Student: The target is a Pseudomonadota protein containing an antitoxin Xre/MbcA/ParS-like toxin-binding domain, and the binder is a nanobody.

The target sequence is MKRGQLICHCFLREALRAIRAAADQCGDLDRALFWYRNEPLPPFGYKTAEQLVSDGRTDDLLRYIASLETGAAG

The starting nanobody is QVQLQESGGGLVQPGGSLRLSCAASGDISRYSAMGWYRQSPGKQRELVATINSLGVTSHVYSVKGRFTISRENAKNAWYLQMNSLKPEDTGVYYCHALRGLREDSWGQGTQVTVSS

Backbone model:
């Protein structure tokens, strides 16, 4: 009932930004969603993307996602 | 190409148990996360449980307390222990694993049937 409505506004918008960026990288929305919730990210102490968004670190996450495109992974 | 192969499905009575295995053709330490999915007749495929490379697990509400996902690096496999099985658990169970954002693998599925 009280589902963190203030958090829901910021969380939903920020989550969509991150999920869209991941989907753009891989071309598959379902994989991006799975990655978003489950992939531990070593540069962030193995937090997931979802956890970074919850922590208010969406801009850091988006920079990381962008770095994957520039060939850091090969 | 890396392939995943499920095993351990079968026919079981309600209340019974099964243990599904997912074996990988490559080293499972390369996968950052994996999940078990199931598809019941006439329904869409749904996520059941996940485990990541740190051993953090999650389970959907309908299976919490009954199913346990695990991994065993020494045997290069992931498992789904299914206890207190119900007829509604019937379906084809698939394993799925990520190797980063750009690569994933799916198994071919194993049938689980819970019927008296």
């Amino acid at each position: 009932m009280k589902r963190g409505q203030l958090i829901c506004h910021c969380f939903l918008r920020e989550a969509l930004r991150a999920i869209r960026a991941a989907a753009d990288q891989c071309g598959d929305l379902d994989r991006a969603l799975f990655w978003y919730r489950n992939e531990p990210l070593p540069p962030f102490g193995y937090k997931t993307a979802e956890q970074l968004v919850s922590d208010g670190r969406t801009d850091d996450l988006l920079r990381y996602i962008a770095s994957l495109e520039t060939g850091a992974a090969g | 190409q890396v392939q995943l192969q499920e095993s351990g499905g079968g026919l079981v009575q309600p209340g019974g148990s099964l243990r599904l295995s997912c074996a990988a053709s490559g080293d499972i330490s390369r996968y950052s996360a994996m999940g078990w999915y199931r598809q019941s007749p006439g329904k869409q495929r749904e996520l059941v449980a996940t485990i990541n490379s740190l051993g953090v697990t999650s389970h959907v509400y309908s299976v919490k307390g009954r199913f346990t996902i695990s991994r065993e690096n020494a045997k290069n496999a992931w498992y789904l222990q299914m206890n207190s099985l119900k007829p509604e658990d019937t379906g084809v169970y698939y394993c799925h694993a990520l190797r980063g954002l750009r690569e994933d693998s799916w198994g071919q599925g194993t049938q689980v049937t819970v019927s008296s």

What is the site like?

Tutor: It is mostly helical. With both chains numbered sequentially, the target's F34 sits against the nanobody's A33, T50, H96 and L98, plus framework residues Y37 and L47. CDR1 and CDR2 reach target N38 and a loop carrying E39, P40 and Y46, while CDR3 covers Q25, C26, R31 and W35. These structures and all changes in binding are predictions, not measurements.

Student: Binder T50, in CDR2, rests against target F34 and N38 and hydrogen bonds to N38. What does T50S do?

Tutor: The predicted effect is positive, and this becomes the working design. Serine keeps the hydrogen bond and the F34 contact but no longer packs against N38. Removing a methyl may let the hydroxyl fit more comfortably in a tight space.

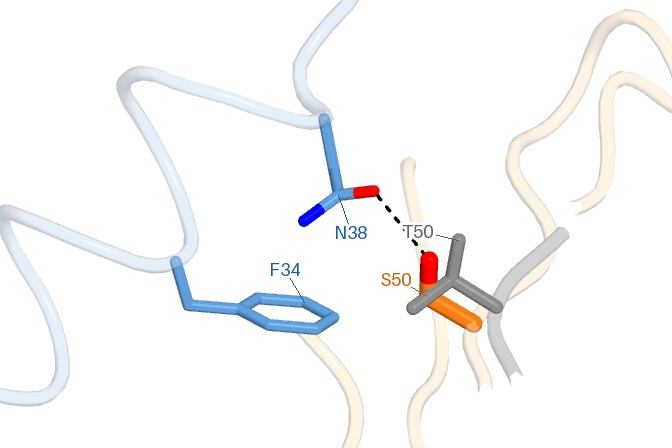
T50S beside target F34 and N38, with the old side chain gray, the new one orange and target residues blue. In every panel, a dashed line is a polar contact in that particular model; the discussion ignores those that don't recur across predictions.

Student: In CDR3, L101 touches target A22, Q25, C26, W35 and L68. D104 forms a salt bridge with target R31 but lies near the like-charged D28. What about L101N with D104L?

Tutor: The predicted effect is strongly negative, with no reliable binding pose. A polar amide in a largely hydrophobic patch and the removal of a salt bridge could each be responsible.

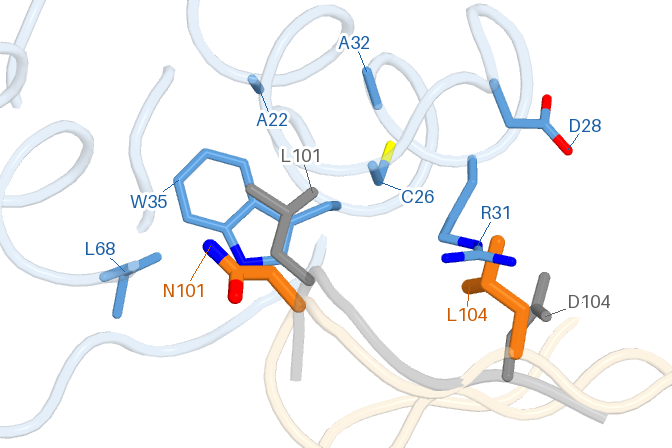
L101N and D104L overlaid on the earlier pose, near target C26, D28, R31 and W35.

Student: L54 in CDR2 lies against target P40 and Y46. R102 in CDR3 hydrogen bonds to Q25 and, through its backbone, to R31. How do L54V and R102F fare?

Tutor: Their predicted effect is positive, so both join the working design. V54 keeps the same partners. F102 retains the backbone bond and settles against Q25, C26 and L68, while L101 leaves Q25. The ring may suit this patch better than a flexible charged chain, though valine could also contribute.

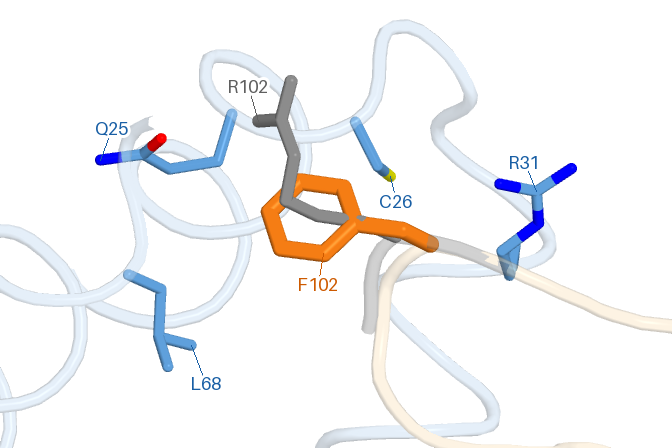
R102F with target Q25, C26, R31 and L68.

Student: N52 in CDR2 hydrogen bonds to the backbone of target N38 and touches P40. G100 in CDR3 only grazes W35 and E39. Suppose we take N52L and G100A?

Tutor: That has a large negative predicted effect, and the pose becomes uncertain. Leucine's side chain cannot make asparagine's hydrogen bond, while alanine might restrict the loop. This mutant cannot separate the two.

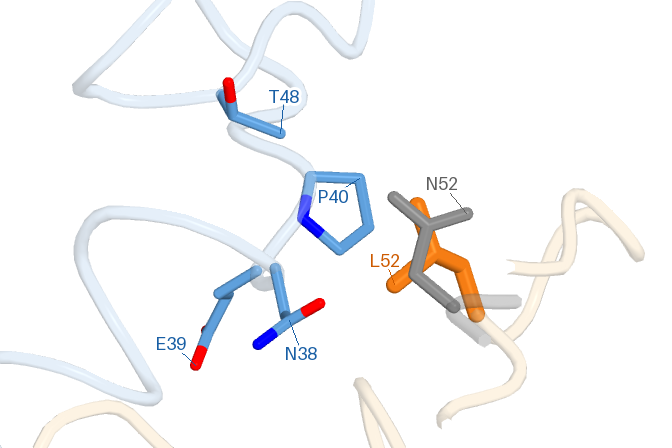
N52L near target N38, E39, P40 and T48.

Student: What about N52T with F102R, replacing that same asparagine and the ring on target Q25, C26 and L68?

Tutor: The predicted effect is very negative. T52 still touches P40 but misses the N38 backbone, and V54 loses P40. R102 regains a hydrogen bond to Q25 but lacks the ring's packing. The losses at either end of the site probably outweigh that bond.

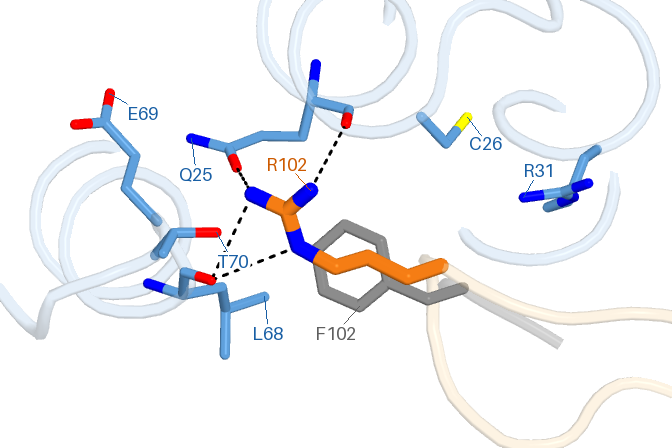
F102R with target Q25, C26, R31 and L68.

Student: S50 contacts target F34 and hydrogen bonds to N38. What happens with S50L alone?

Tutor: On its own it has a strongly negative predicted effect, leaving no dependable pose. Leucine removes the hydroxyl and adds bulk. Since serine also outperforms threonine, crowding is a likely cause.

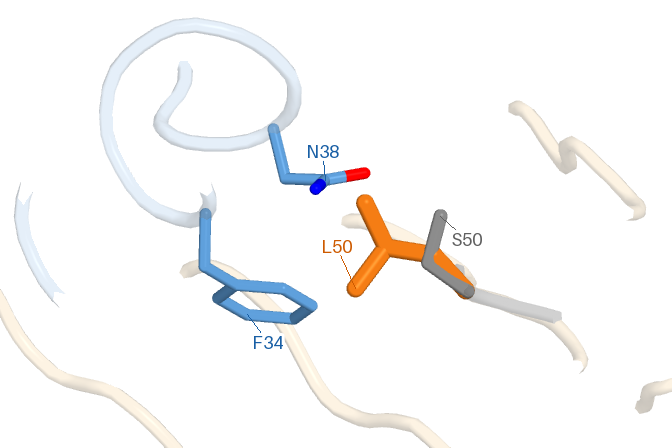
S50L overlaid on the earlier pose, beside target F34 and N38.

Student: And N52L with F102S? The old residues meet target N38 and P40, and Q25, C26 and L68, respectively.

Tutor: Here the predicted effect is heavily negative, and the nanobody cannot be placed with confidence. Serine offers little surface in place of the ring, and leucine cannot bond to the N38 backbone, so two anchors may go at once.

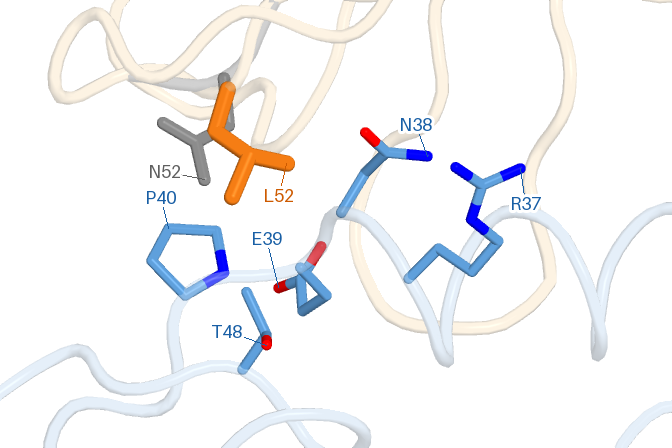
N52L overlaid on the earlier pose, near target N38, E39 and P40.

Student: In CDR3, L98 sits against target R31, F34 and W35. L101 contacts A22, C26 and W35, with a backbone hydrogen bond to R31. What do L98M and L101Y do?

Tutor: The predicted effect is negative. M98 keeps its partners, but Y101 loses all of leucine's and touches only L68. Elsewhere, F102 gains A22 and R31 and S32 gains P40, while S50 loses F34 and V54 loses P40. Tyrosine may be too large for the recess, shifting the whole interface.

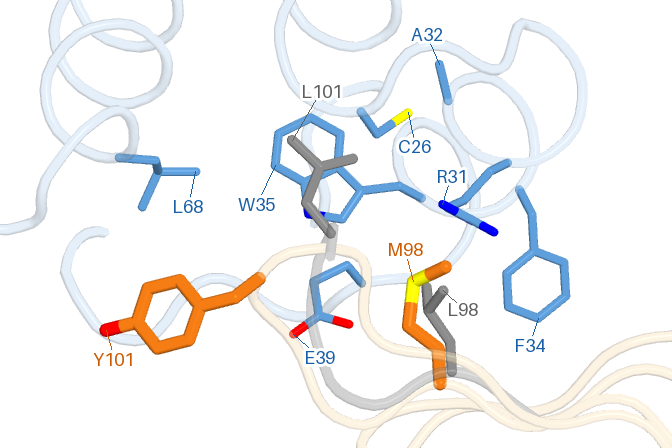
L98M and L101Y among target C26, R31, F34, W35 and L68.

Student: Binder S32, in CDR1, hydrogen bonds to target E39, as S50 does to N38. How does S32R with S50M turn out?

Tutor: Its predicted effect is sharply negative, with no trustworthy pose. Arginine could in principle pair with E39, but both new side chains are long. Methionine may crowd position 50, as leucine seems to.

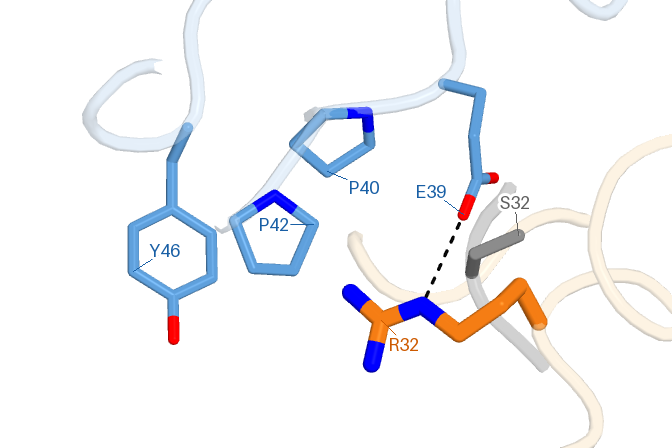
S32R near target E39, P40, P42 and Y46.

Student: What if those two hydrogen-bonding serines change through S32M and S50A?

Tutor: The predicted effect is negative. M32 spreads over target E39, P40 and Y46, A50 keeps F34, and binder G100 gains a backbone bond to E39. Both serine hydrogen bonds disappear, and the new contacts apparently do not repay them.

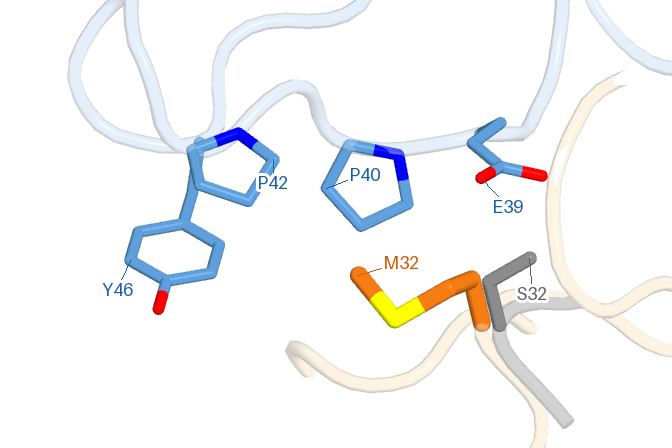
S32M with target E39, P40, P42 and Y46.

Student: H96 in CDR3 leans on target F34. What about H96I?

Tutor: This mutation's predicted effect is negative. Isoleucine still touches F34, but L101 loses its backbone bond to target R31. Histidine's flat ring may suit F34 better or help hold CDR3 in shape.

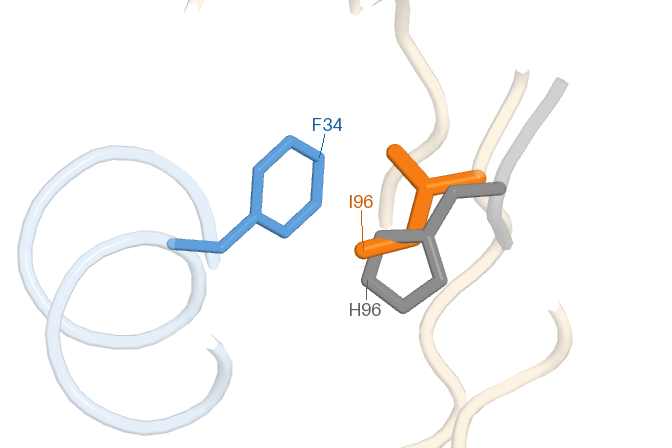
H96I beside target F34.

Student: The binder's M34, in CDR1, has only marginal contact with the target's F34, as G100 does with W35 and E39. What comes of M34L and G100D?

Tutor: A positive predicted effect, and the working design takes both. L34 remains marginal, and D100 merely brushes R31, W35 and E39. The contacts do not explain the gain, or show which mutation supplies it.

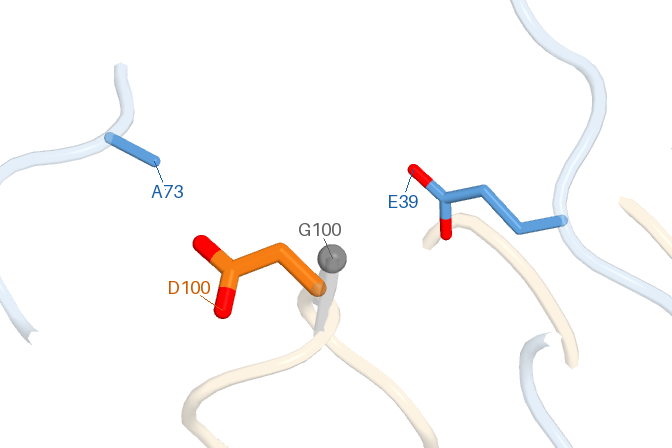
G100D with target E39 and A73.

Student: A33 in CDR1 nestles against target F34 and N38, and L98 against R31, F34 and W35. How about A33R with L98V?

Tutor: The predicted effect is strongly negative, and no convincing pose emerges. Arginine may overfill alanine's space, while the shorter valine may fall short of leucine's partners.

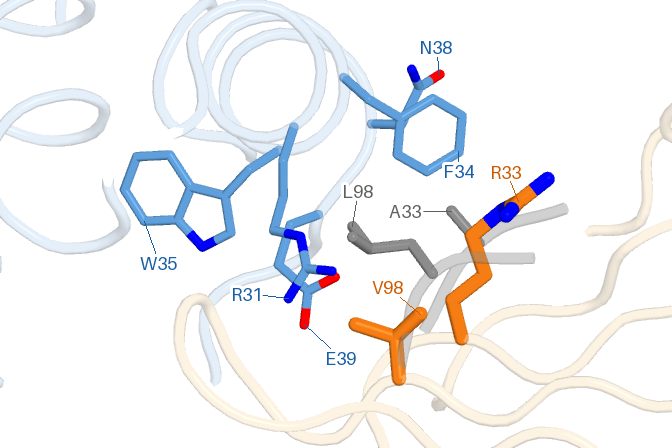
A33R and L98V near target R31, F34, W35 and N38.

Student: F102 lies on target Q25, C26 and L68. What does F102Y change?

Tutor: The predicted effect is about neutral, so the working design keeps phenylalanine. Tyrosine preserves those contacts and adds hydrogen bonds to Q25 and the L68 backbone. The new bonds may only offset those the same groups would make with water.

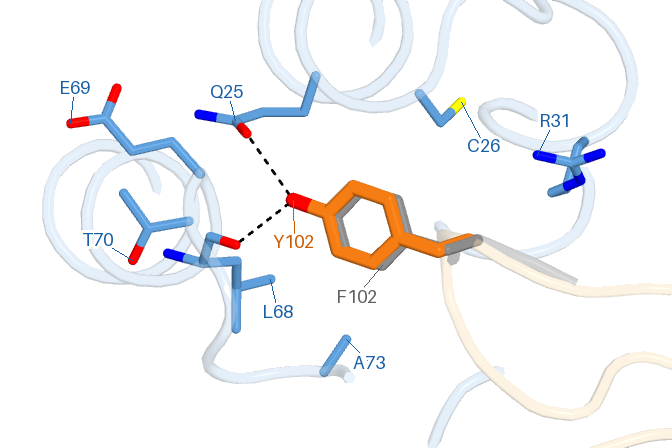
F102Y with target Q25, C26, R31 and L68.

Student: Take S32Y with N52L, where the old residues hydrogen bond to target E39 and the N38 backbone. What follows?

Tutor: A large negative predicted effect, without a well-defined pose. Every N52L mutant so far behaves this way, which casts suspicion on the leucine, although it always comes with another mutation. Tyrosine's bulk could matter too.

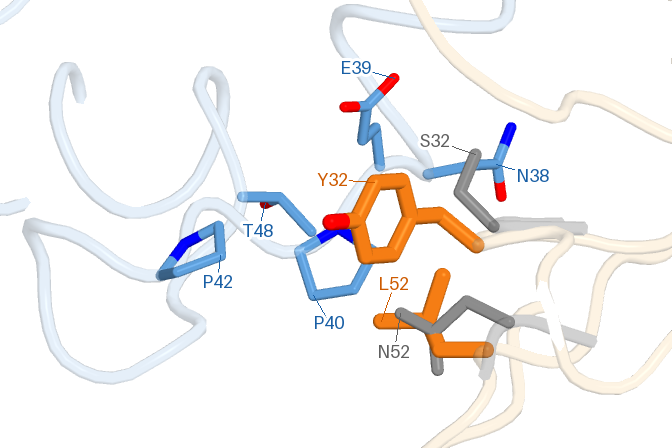
S32Y and N52L near target N38, E39 and P40.

Student: And S32L with L101K, replacing the serine bonded to target E39 and the leucine against A22, C26 and W35?

Tutor: For this pair the predicted effect is very negative, and the binding mode is unresolved. Lysine would bring a charge into a hydrophobic recess, and leucine has no hydroxyl for E39. Either could be costly.

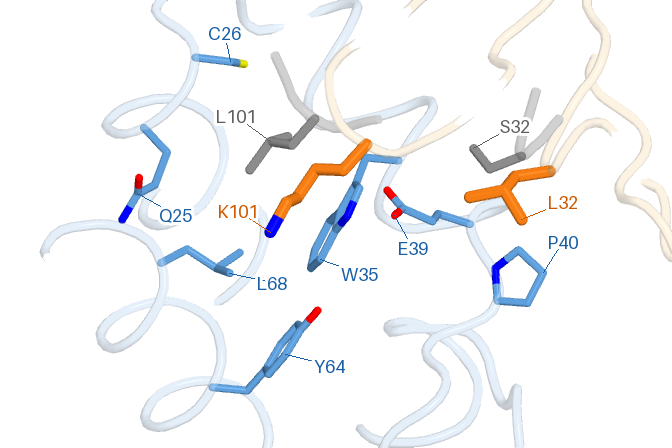
S32L and L101K near target C26, W35, E39 and P40.

Student: A33 contacts target F34 and N38, while R99 in CDR3 just skims E39. What do A33T and R99Y give?

Tutor: The predicted effect is strongly negative. T33 keeps alanine's contacts and even bonds to the N38 backbone, while Y99 has no consistent partner. S32 gains packing on E39 and L101 on target A32, but V54 loses P40. These changes hardly explain so large a drop; crowding at 33 or losing a positive charge near E39 might.

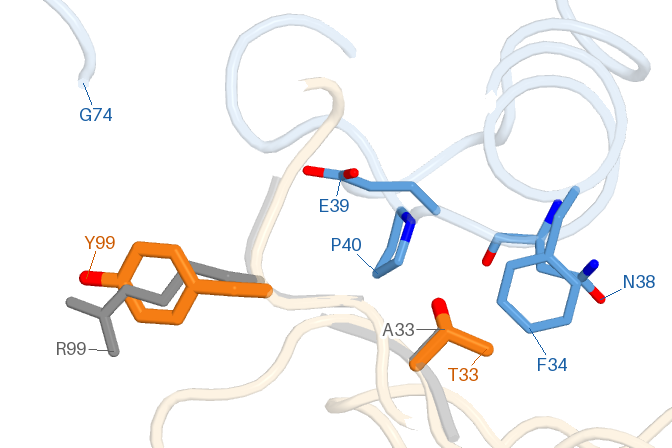
A33T and R99Y with target F34, N38, E39 and P40.

Student: D100 lightly touches target R31, W35 and E39, and F102 covers Q25, C26 and L68. What about restoring the starting residues with D100G and F102R?

Tutor: The predicted effect is negative. G100 only grazes W35 and E39, and R102 makes just a backbone bond to R31. Losing the ring's packing is a plausible cause, though the aspartate may count as well.

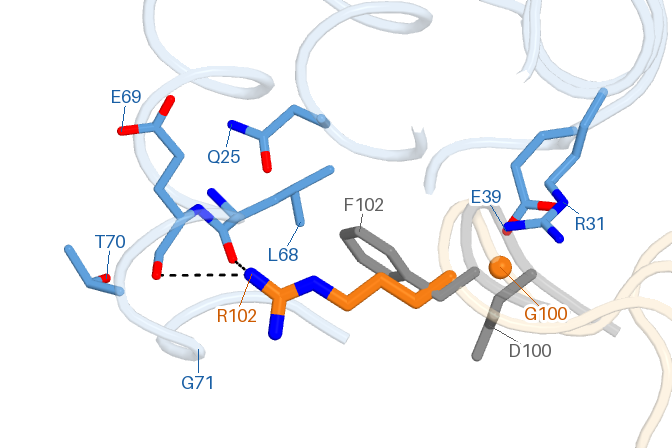
D100G and F102R with target Q25, R31, E39 and L68.

Student: Which design comes out best overall?

Tutor: The working design carrying M34L, T50S, L54V, G100D and R102F. It has a confidently modelled interface and is predicted to bind far better than the start.

Its sequence is QVQLQESGGGLVQPGGSLRLSCAASGDISRYSALGWYRQSPGKQRELVASINSVGVTSHVYSVKGRFTISRENAKNAWYLQMNSLKPEDTGVYYCHALRDLFEDSWGQGTQVTVSS

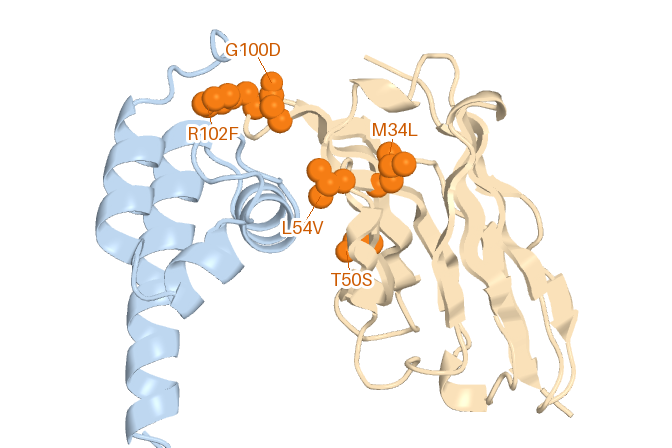
The final complex, with the target pale blue, the binder pale orange and side chains that differ from the start as orange spheres.

Student: So what does this target want from a binder?

Tutor: The predictions favor a close fit around target F34, made by binder A33, Y37, L47, S50, H96 and L98. Position 50 does best with a small hydroxyl side chain that bonds to N38, and histidine beats isoleucine at 96. Along the target's loop, they favor S32 bonding to E39, N52 bonding to the N38 backbone and V54 against P40 and Y46.

In CDR3, they favor leucine at 101 against target A22, C26 and W35, and phenylalanine or tyrosine at 102 over Q25, C26 and L68. D104 keeps its salt bridge to R31. L34 and D100 help as a pair, for unclear reasons.

They disfavor bulk at 50 and, less certainly because the mutations come in pairs, larger residues at 32 or 33, replacing N52, and polar, charged or oversized residues at 101. Extra hydrogen bonds alone do not ensure better predicted binding.